# Editing a nanobody against cytidine deaminase

Target, cytidine deaminase from Pseudomonadota: MNDDALITAATNARKKAYAPYSGFKVGAALLDENGCIHTGQNVENAAYPNGICAETAAIAMMVQQGGTKIIKIAVSGGDGSQLCTPCGGCRQRIREFATDMTHVLICDAAGLQADLTLGALLPHSFGPENLG

Starting nanobody: QVQLVETGGGLVQPGGSLRLSCTASGFTGKIYYMTWYRQAPGKQRELVAVIFVGQDTPNYTDSVRGRFTISRDNTKNMVYLQMNSLKPEDTAVYYCNVNDSKSWGQGTQVTVSS

Co-folded model of the target and the binder:
């Protein structure tokens, strides 16, 4: 294990994923501005474009509970052979509630693989400030 | 500067109990969660328990669930670990942390032996 509690929460959430088609299970855990943790896991769909990523599931739980900012988020996936970073769509979804300086922890069952900022993952991103 | 001071460790027999305490001082900014980690000789430091401050939500690694209880006193920036039904496998130096900062205390030794 490593030195961040969100990584453990994301890895535990990963176990609940519904991934019968690919077998690729992903979990996410995020911390909101109130000190509340929210978790989610991917939910695959036979019609692949209709799947829900783990990050989106965790964000939905945050919003349902009144949170408005992602202080830090961990994403757990893969078998350790390559980084399981958020897809482009999920990076944009995180951006809605975060800043370029928000830490995105990339991990697997063995622990932390990378500690990246959202700005490194999604440079020059479109955000809420672009709409005024 | 952040200072973390762990106390309450000691030598106990299997099945015994200990209560660890941690004081966090010098921390600037909002506390979001507080943790206990442990490190046995030759092993990597591992998470034991976390308490998320929004609703004081605890979580535990599987090996201690049901035996250990994390709690905190938000008025004093203190976190506690009540350890019951101790096993030799729980022998380690225990460390607390706040927001998984890069600062670490000296830790407190817990030894469980017959």
């Amino acid at each position: 294990m490593n030195d961040d509690a969100l990584i453990t929460a994301a890895t535990n959430a990963r176990k609940k994923a519904y991934a019968p088609y690919s077998g690729f299970k992903v979990g996410a855990a995020l911390l909101d501005e109130n000190g509340c943790i929210h978790t989610g896991q991917n939910v695959e769909n036979a019609a692949y474009p209709n799947g829900i990523c783990a990050e989106t599931a965790a964000i939905a739980m945050m919003v349902q509970q009144g949170g408005t900012k992602i202080i830090k988020i961990a994403v757990s996936g893969g078998d350790g052979s390559q980084l399981c970073t958020p897809c482009g769509g999920c990076r944009q979804r995180i951006r809605e509630f975060a800043t370029d300086m928000t830490h995105v922890l990339i991990c697997d069952a063995a622990g932390l693989q990378a500690d990246l900022t959202l700005g490194a993952l999604l440079p020059h991103s479109f955000g809420p400030e672009n709409l005024g | 500067q952040v200072q973390l001071v762990e106390t309450g460790g000691g030598l106990v027999q299997p099945g015994g109990s200990l209560r660890l305490s941690c004081t966090a001082s010098g921390f600037t900014g909002k506390i979001y969660y507080m943790t206990w980690y442990r490190q046995a000789p030759g092993k990597q430091r591992e998470l034991v328990a976390v308490i998320f401050v929004g609703q004081d939500t605890p979580n535990y690694t599987d090996s201690v669930r049901g035996r250990f209880t994390i709690s905190r006193d938000n008025t004093k920036n203190m976190v506690y670990l009540q350890m019951n039904s101790l096993k030799p496998e729980d022998t380690a130096v225990y460390y607390c942390n706040v927001n998984d900062s890069k600062s670490w205390g000296q830790g407190t030794q817990v030894t469980v032996s017959s």

The site spans the target's acidic N-terminus (Asp3, Asp4), the adjoining helix (Ala5, Leu6, Thr8), and a hairpin from Leu31 to Ile37, with Ile71 and Lys72 nearby. Numbering is sequential along each chain, not by an antibody scheme. All structures and binding effects here are computed, not measured in a laboratory.

## 1. Positions 53 and 101

Estimate whether changing binder valine 53 to leucine and serine 101 to threonine improves, impairs or maintains binding.

Prediction: It likely improves, and this variant becomes the running best. In CDR2, Val53 grazes target Gly35, and the longer leucine also brushes Asn34. Position 101, in CDR3, has no lasting contact before or after. These contacts hardly explain the gain, and neither edit can be credited alone.

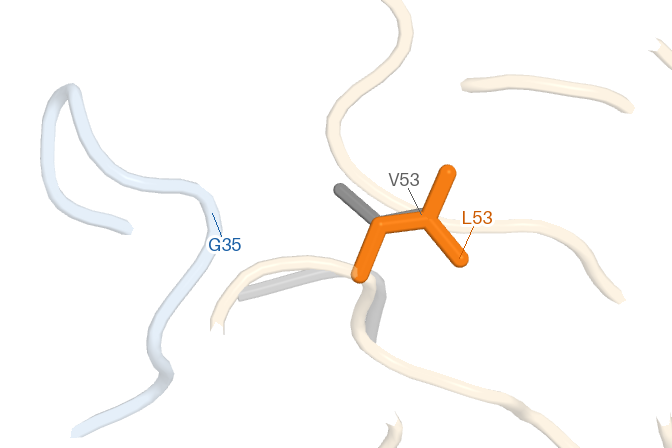
Valine 53 to leucine near target Gly35, with the old side chain gray, the new one orange and the target blue. Dashes in these pictures mark polar contacts in a single prediction; some don't hold up in repeat predictions, and the text doesn't count them.

## 2. Position 52

Does changing binder phenylalanine 52 to tryptophan leave binding unchanged?

Prediction: No, modelled binding drops sharply. Phe52, in CDR2, rests against target Leu6 and Ile37, and tryptophan also reaches Ala5 and Leu31. Binder Tyr37 and Asp100 gain contacts with target Asp4, but binder Tyr33 loses target Leu6 and Lys72, and Tyr37 loses its hydrogen bond to target Asp3. The larger ring may unsettle its neighbours.

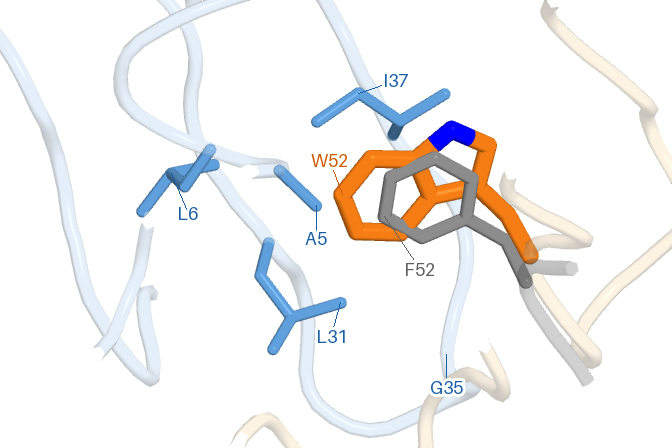
Phenylalanine 52 to tryptophan among target Ala5, Leu6, Leu31 and Ile37.

## 3. Positions 30 and 54

If binder lysine 30 were changed to asparagine and glycine 54 to leucine, would binding suffer?

Prediction: Yes, it is expected to suffer badly. Lys30, in CDR1, hydrogen-bonds to the backbone of target Glu33, while Gly54, in CDR2, pairs backbone to backbone with target Gly35. The variant cannot be placed reliably, and either edit could be responsible.

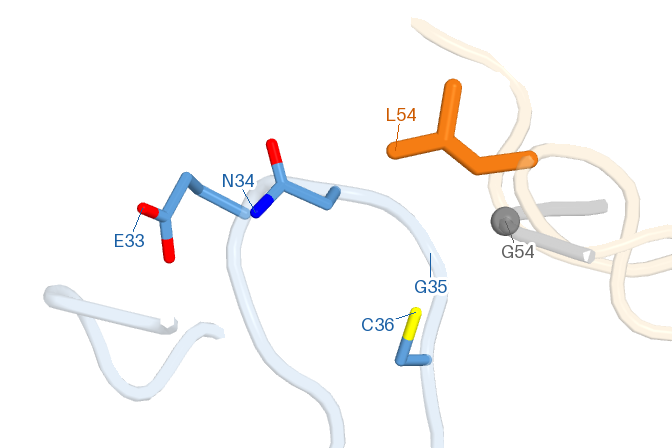
Glycine 54 to leucine, overlaid on the earlier pose, near target Glu33 through Cys36.

## 4. Position 54

What is the binding outcome of changing binder glycine 54 to asparagine?

Prediction: A large reduction, with no dependable model of the complex. The backbone hydrogen bond to target Gly35 may require a close approach, or a backbone shape, that glycine allows most easily.

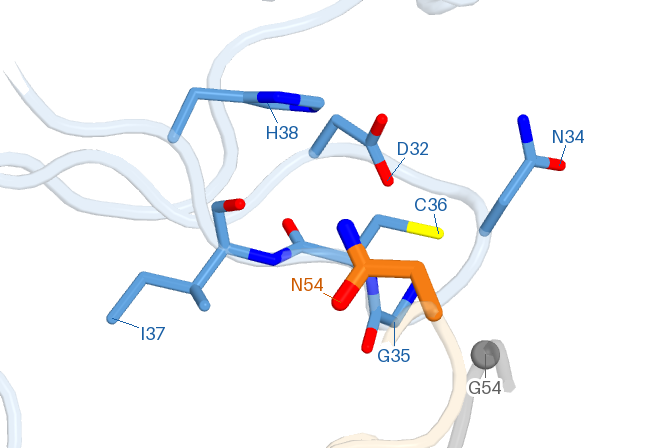
Glycine 54 to asparagine, overlaid on the earlier pose, near target Asn34, Gly35 and Cys36.

## 5. Positions 30 and 100

Say whether changing binder lysine 30 to isoleucine and aspartate 100 to tyrosine hurts or helps.

Prediction: It hurts greatly, leaving the binding mode uncertain. Asp100, in CDR3, lies against target Asp3 and Asp4 and hydrogen-bonds to the Ala5 backbone. Tyrosine removes the like charge beside Asp4 but adds bulk, while isoleucine's side chain cannot hydrogen-bond to target Glu33. Lost bonds may outweigh any charge relief, though the edits cannot be separated.

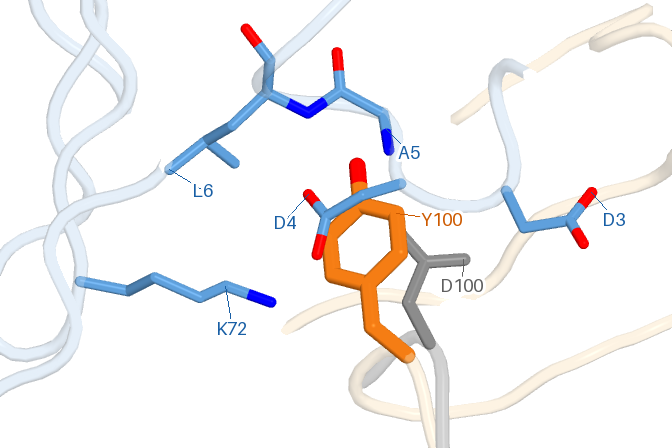
Aspartate 100 to tyrosine, overlaid on the earlier pose, near target Asp3, Asp4 and Ala5.

## 6. Position 35

Can the variant changing binder threonine 35 to methionine out-bind the running best?

Prediction: No, it falls far short. Thr35, in CDR1, only skims target Ala5, and methionine makes no consistent contact. Binder Tyr37 and Leu47 gain contacts with target Asp4, but binder Tyr32 leaves target Glu33 and Ile71, and binder Tyr33 leaves target Leu6. The longer side chain may displace CDR1.

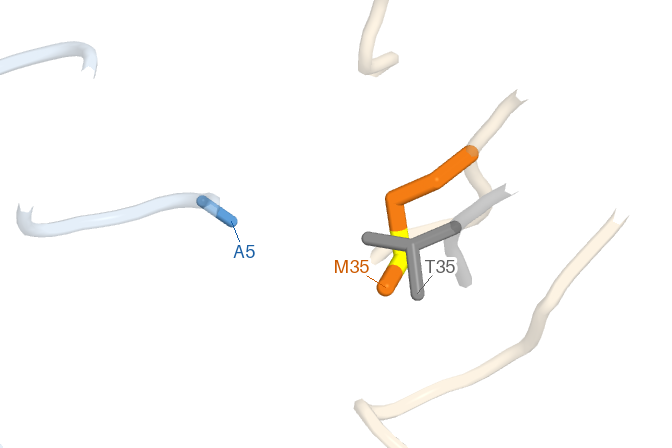
Threonine 35 to methionine near target Ala5.

## 7. Position 32

Estimate whether changing binder tyrosine 32 to serine improves, impairs or maintains binding.

Prediction: It likely impairs binding severely, and no convincing complex emerges. Tyr32, in CDR1, lies across target Leu31, Glu33, Gly35 and Ile71. Serine keeps a hydroxyl but is probably too small to cover this partly hydrophobic patch.

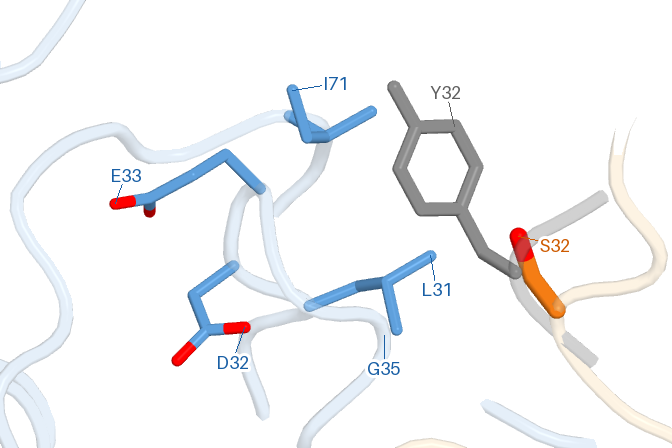
Tyrosine 32 to serine beside target Leu31, Glu33, Gly35 and Ile71.

## 8. Positions 30 and 54

Does changing binder lysine 30 to asparagine and glycine 54 to histidine leave binding unchanged?

Prediction: No, computed binding falls steeply and the placement becomes doubtful. The hydrogen bonds to target Glu33 and Gly35 are both at risk, since asparagine has less reach than lysine and histidine may crowd the hairpin.

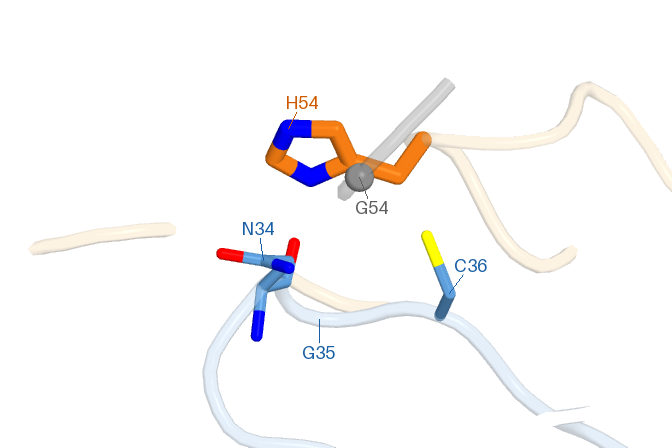
Glycine 54 to histidine near target Asn34, Gly35 and Cys36.

## 9. Position 59

If binder asparagine 59 were changed to aspartate, would binding suffer?

Prediction: No, it is expected to improve, and Asp59 joins Leu53 and Thr101 in the running best. The edit adds a negative charge to CDR2 with little change in shape. Neither residue holds a stable contact with the target, so contacts leave the gain unexplained.

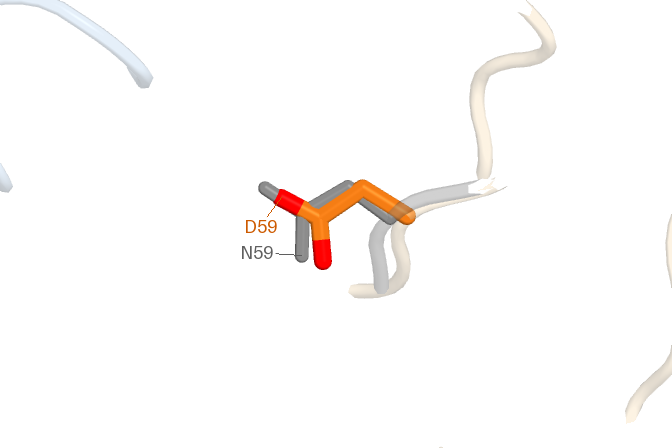
Asparagine 59 to aspartate, with no target residue near enough to draw.

## 10. Positions 33 and 52

What is the binding outcome of changing binder tyrosine 33 to leucine and phenylalanine 52 to isoleucine?

Prediction: A large reduction, with no trustworthy pose. Tyr33, in CDR1, meets target Ala5, Leu6 and Leu31 and hydrogen-bonds to Lys72. In the running best, Phe52 leans on target Ile37. Both replacements are hydrophobic, so ring shape or the tyrosine hydroxyl may be what is missing.

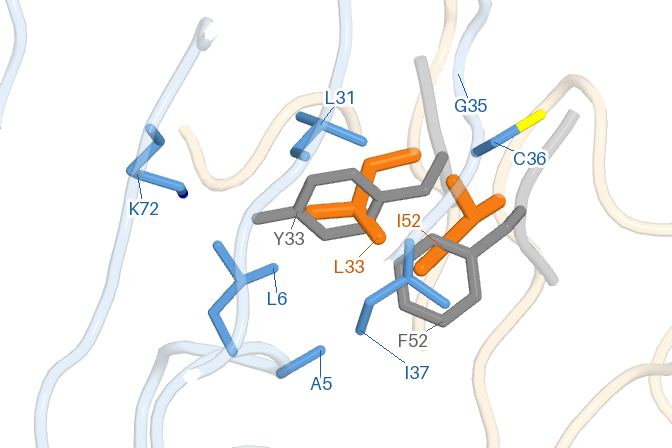
Tyrosine 33 to leucine and phenylalanine 52 to isoleucine, overlaid on the earlier pose, near target Leu6, Ile37 and Lys72.

## 11. Position 54

Say whether changing binder glycine 54 to histidine alone hurts or helps.

Prediction: It hurts badly, and the pose is unresolved. Binder Lys30 is retained this time, so histidine suffices for the modelled loss, plausibly by obstructing the backbone pairing with target Gly35.

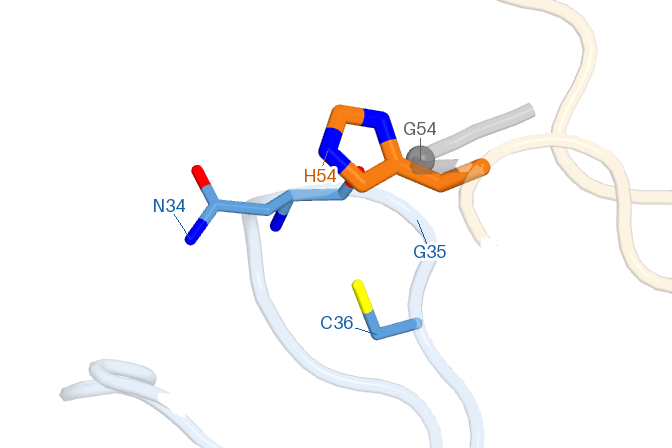
Glycine 54 to histidine beside target Asn34, Gly35 and Cys36.

## 12. Position 32

Can the variant changing binder tyrosine 32 to histidine out-bind the running best?

Prediction: No, it trails far behind, without a reliable pose. Histidine is aromatic but smaller and more polar, probably a poor match for target Leu31 and Ile71.

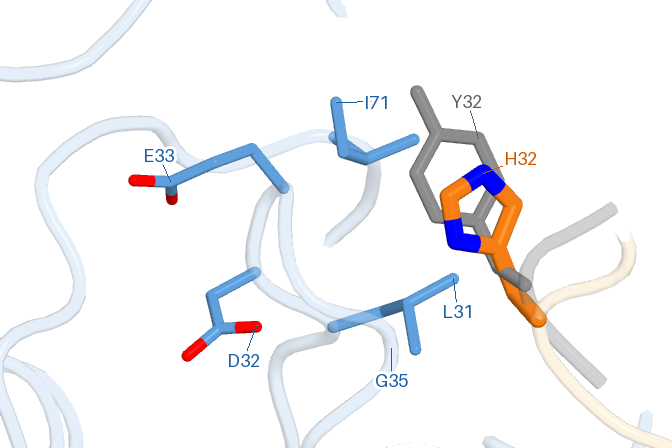
Tyrosine 32 to histidine beside target Leu31, Glu33 and Ile71.

## 13. Positions 32 and 54

Estimate how changing binder tyrosine 32 to lysine and glycine 54 to histidine affects binding.

Prediction: It likely impairs binding greatly, and the geometry is uncertain. Lysine puts a flexible, charged chain where a ring covered target Leu31 and Ile71. His54 already causes a large predicted loss alone, so lysine's share is unknown.

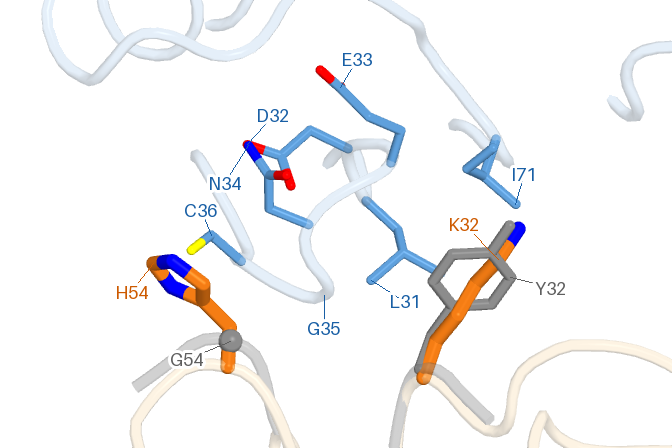
Tyrosine 32 to lysine and glycine 54 to histidine, overlaid on the earlier pose, near target Leu31, Gly35 and Ile71.

## 14. Positions 32 and 52

Does changing binder tyrosine 32 to phenylalanine and phenylalanine 52 to leucine leave binding unchanged?

Prediction: No, modelled binding plunges, with no settled placement. Position 32 loses its hydroxyl by the target hairpin, and position 52 loses its ring against target Ile37. Both edits look conservative, yet at least one feature seems to matter.

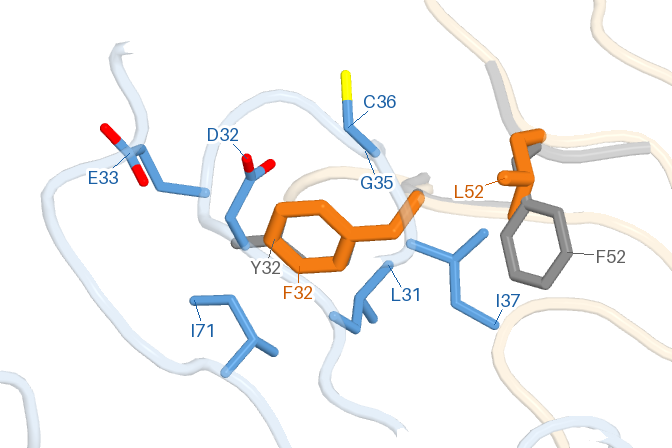
Tyrosine 32 to phenylalanine and phenylalanine 52 to leucine, overlaid on the earlier pose, near target Leu31, Ile37 and Ile71.

## 15. Position 54

If binder glycine 54 were changed to arginine, would binding suffer?

Prediction: Yes, severely, and no credible pose results. A positive charge might seem to suit target Asp32 and Glu33, but arginine's bulk probably prevents the close approach to Gly35.

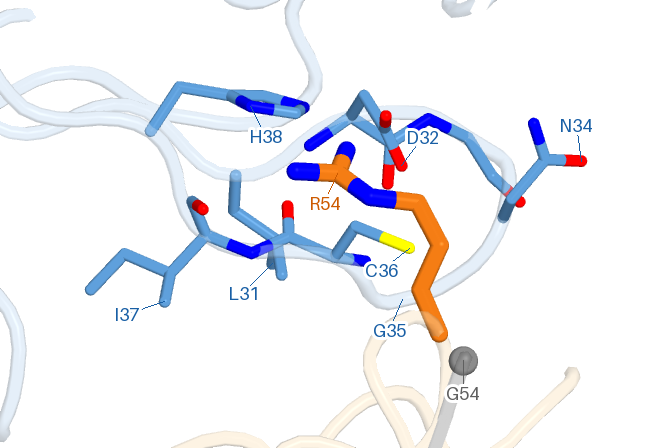
Glycine 54 to arginine, overlaid on the earlier pose, near target Leu31 through His38.

## 16. Position 55

What is the binding outcome of changing binder glutamine 55 to threonine?

Prediction: A large reduction, with the complex poorly defined. Gln55, in CDR2, sits against target Cys36. Shorter, branched threonine may miss that contact or distort the loop beside binder Gly54.

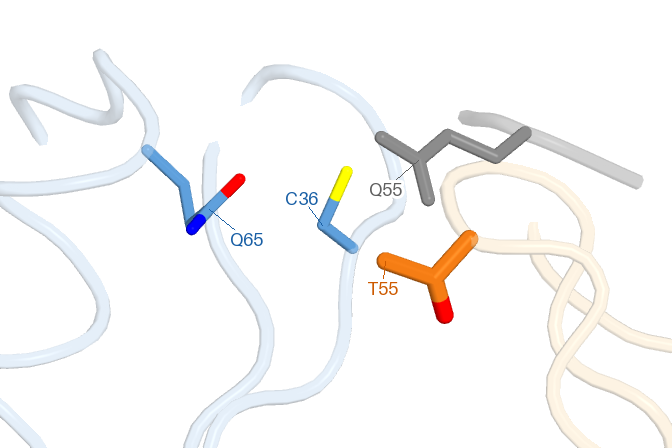
Glutamine 55 to threonine near target Cys36 and Gln65.

## 17. Positions 53 and 54

Can the variant changing binder leucine 53 to tyrosine and glycine 54 to tyrosine out-bind the running best?

Prediction: No, it falls far short and cannot be positioned with confidence. Leu53 only brushes target Asn34 and Gly35. Earlier variants point to the loss of binder Gly54 as the likelier cause, though Tyr53 is not tested alone.

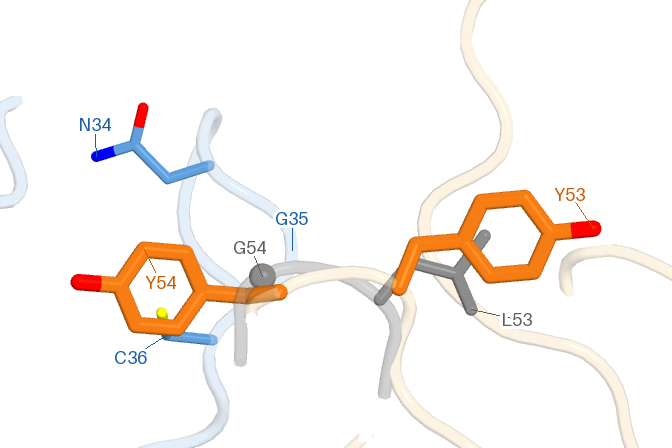
Leucine 53 to tyrosine and glycine 54 to tyrosine, overlaid on the earlier pose, near target Asn34, Gly35 and Cys36.

## The final design and what the target wants

Variant 9 is best overall and is predicted to bind far better than the start. It carries valine 53 to leucine, asparagine 59 to aspartate and serine 101 to threonine.

Final sequence: QVQLVETGGGLVQPGGSLRLSCTASGFTGKIYYMTWYRQAPGKQRELVAVIFLGQDTPDYTDSVRGRFTISRDNTKNMVYLQMNSLKPEDTAVYYCNVNDTKSWGQGTQVTVSS

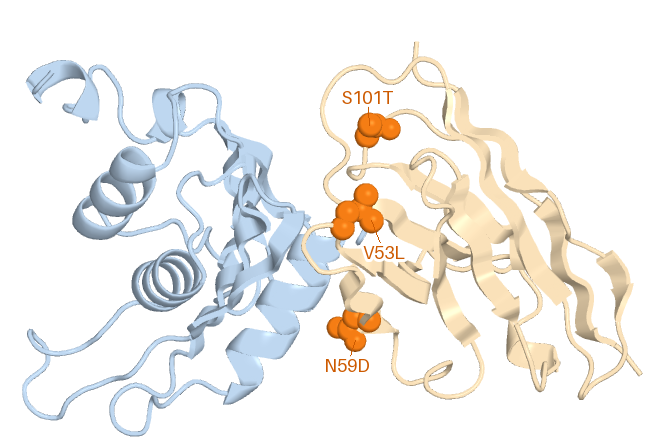
The final complex, with the target pale blue, the binder pale orange and the changed side chains as orange spheres.

The predictions favor aromatic binder residues over the target's hydrophobic patch: Tyr32 on Leu31 and Ile71, Phe52 on Ile37, and Tyr33 on Ala5, Leu6 and Leu31, with a hydrogen bond to Lys72. Along the hairpin, they favor glycine at binder position 54, paired with target Gly35, and glutamine at 55, against target Cys36. Binder Lys30 and Asp100 hydrogen-bond to the target backbone, though neither is edited alone.

The unedited framework also takes part. Binder Arg45 forms a salt bridge with target Asp3, which binder Trp104 also touches. Binder Tyr37 hydrogen-bonds to the target's N-terminal backbone, and binder Leu47 and Val50 cover target Ala5.

The predictions argue against adding a side chain at 54, shrinking the ring at 32, or introducing tryptophan at 52 or methionine at 35. They favor preserving the central contacts, with the modelled gains coming from small edits at positions that touch the target little or not at all.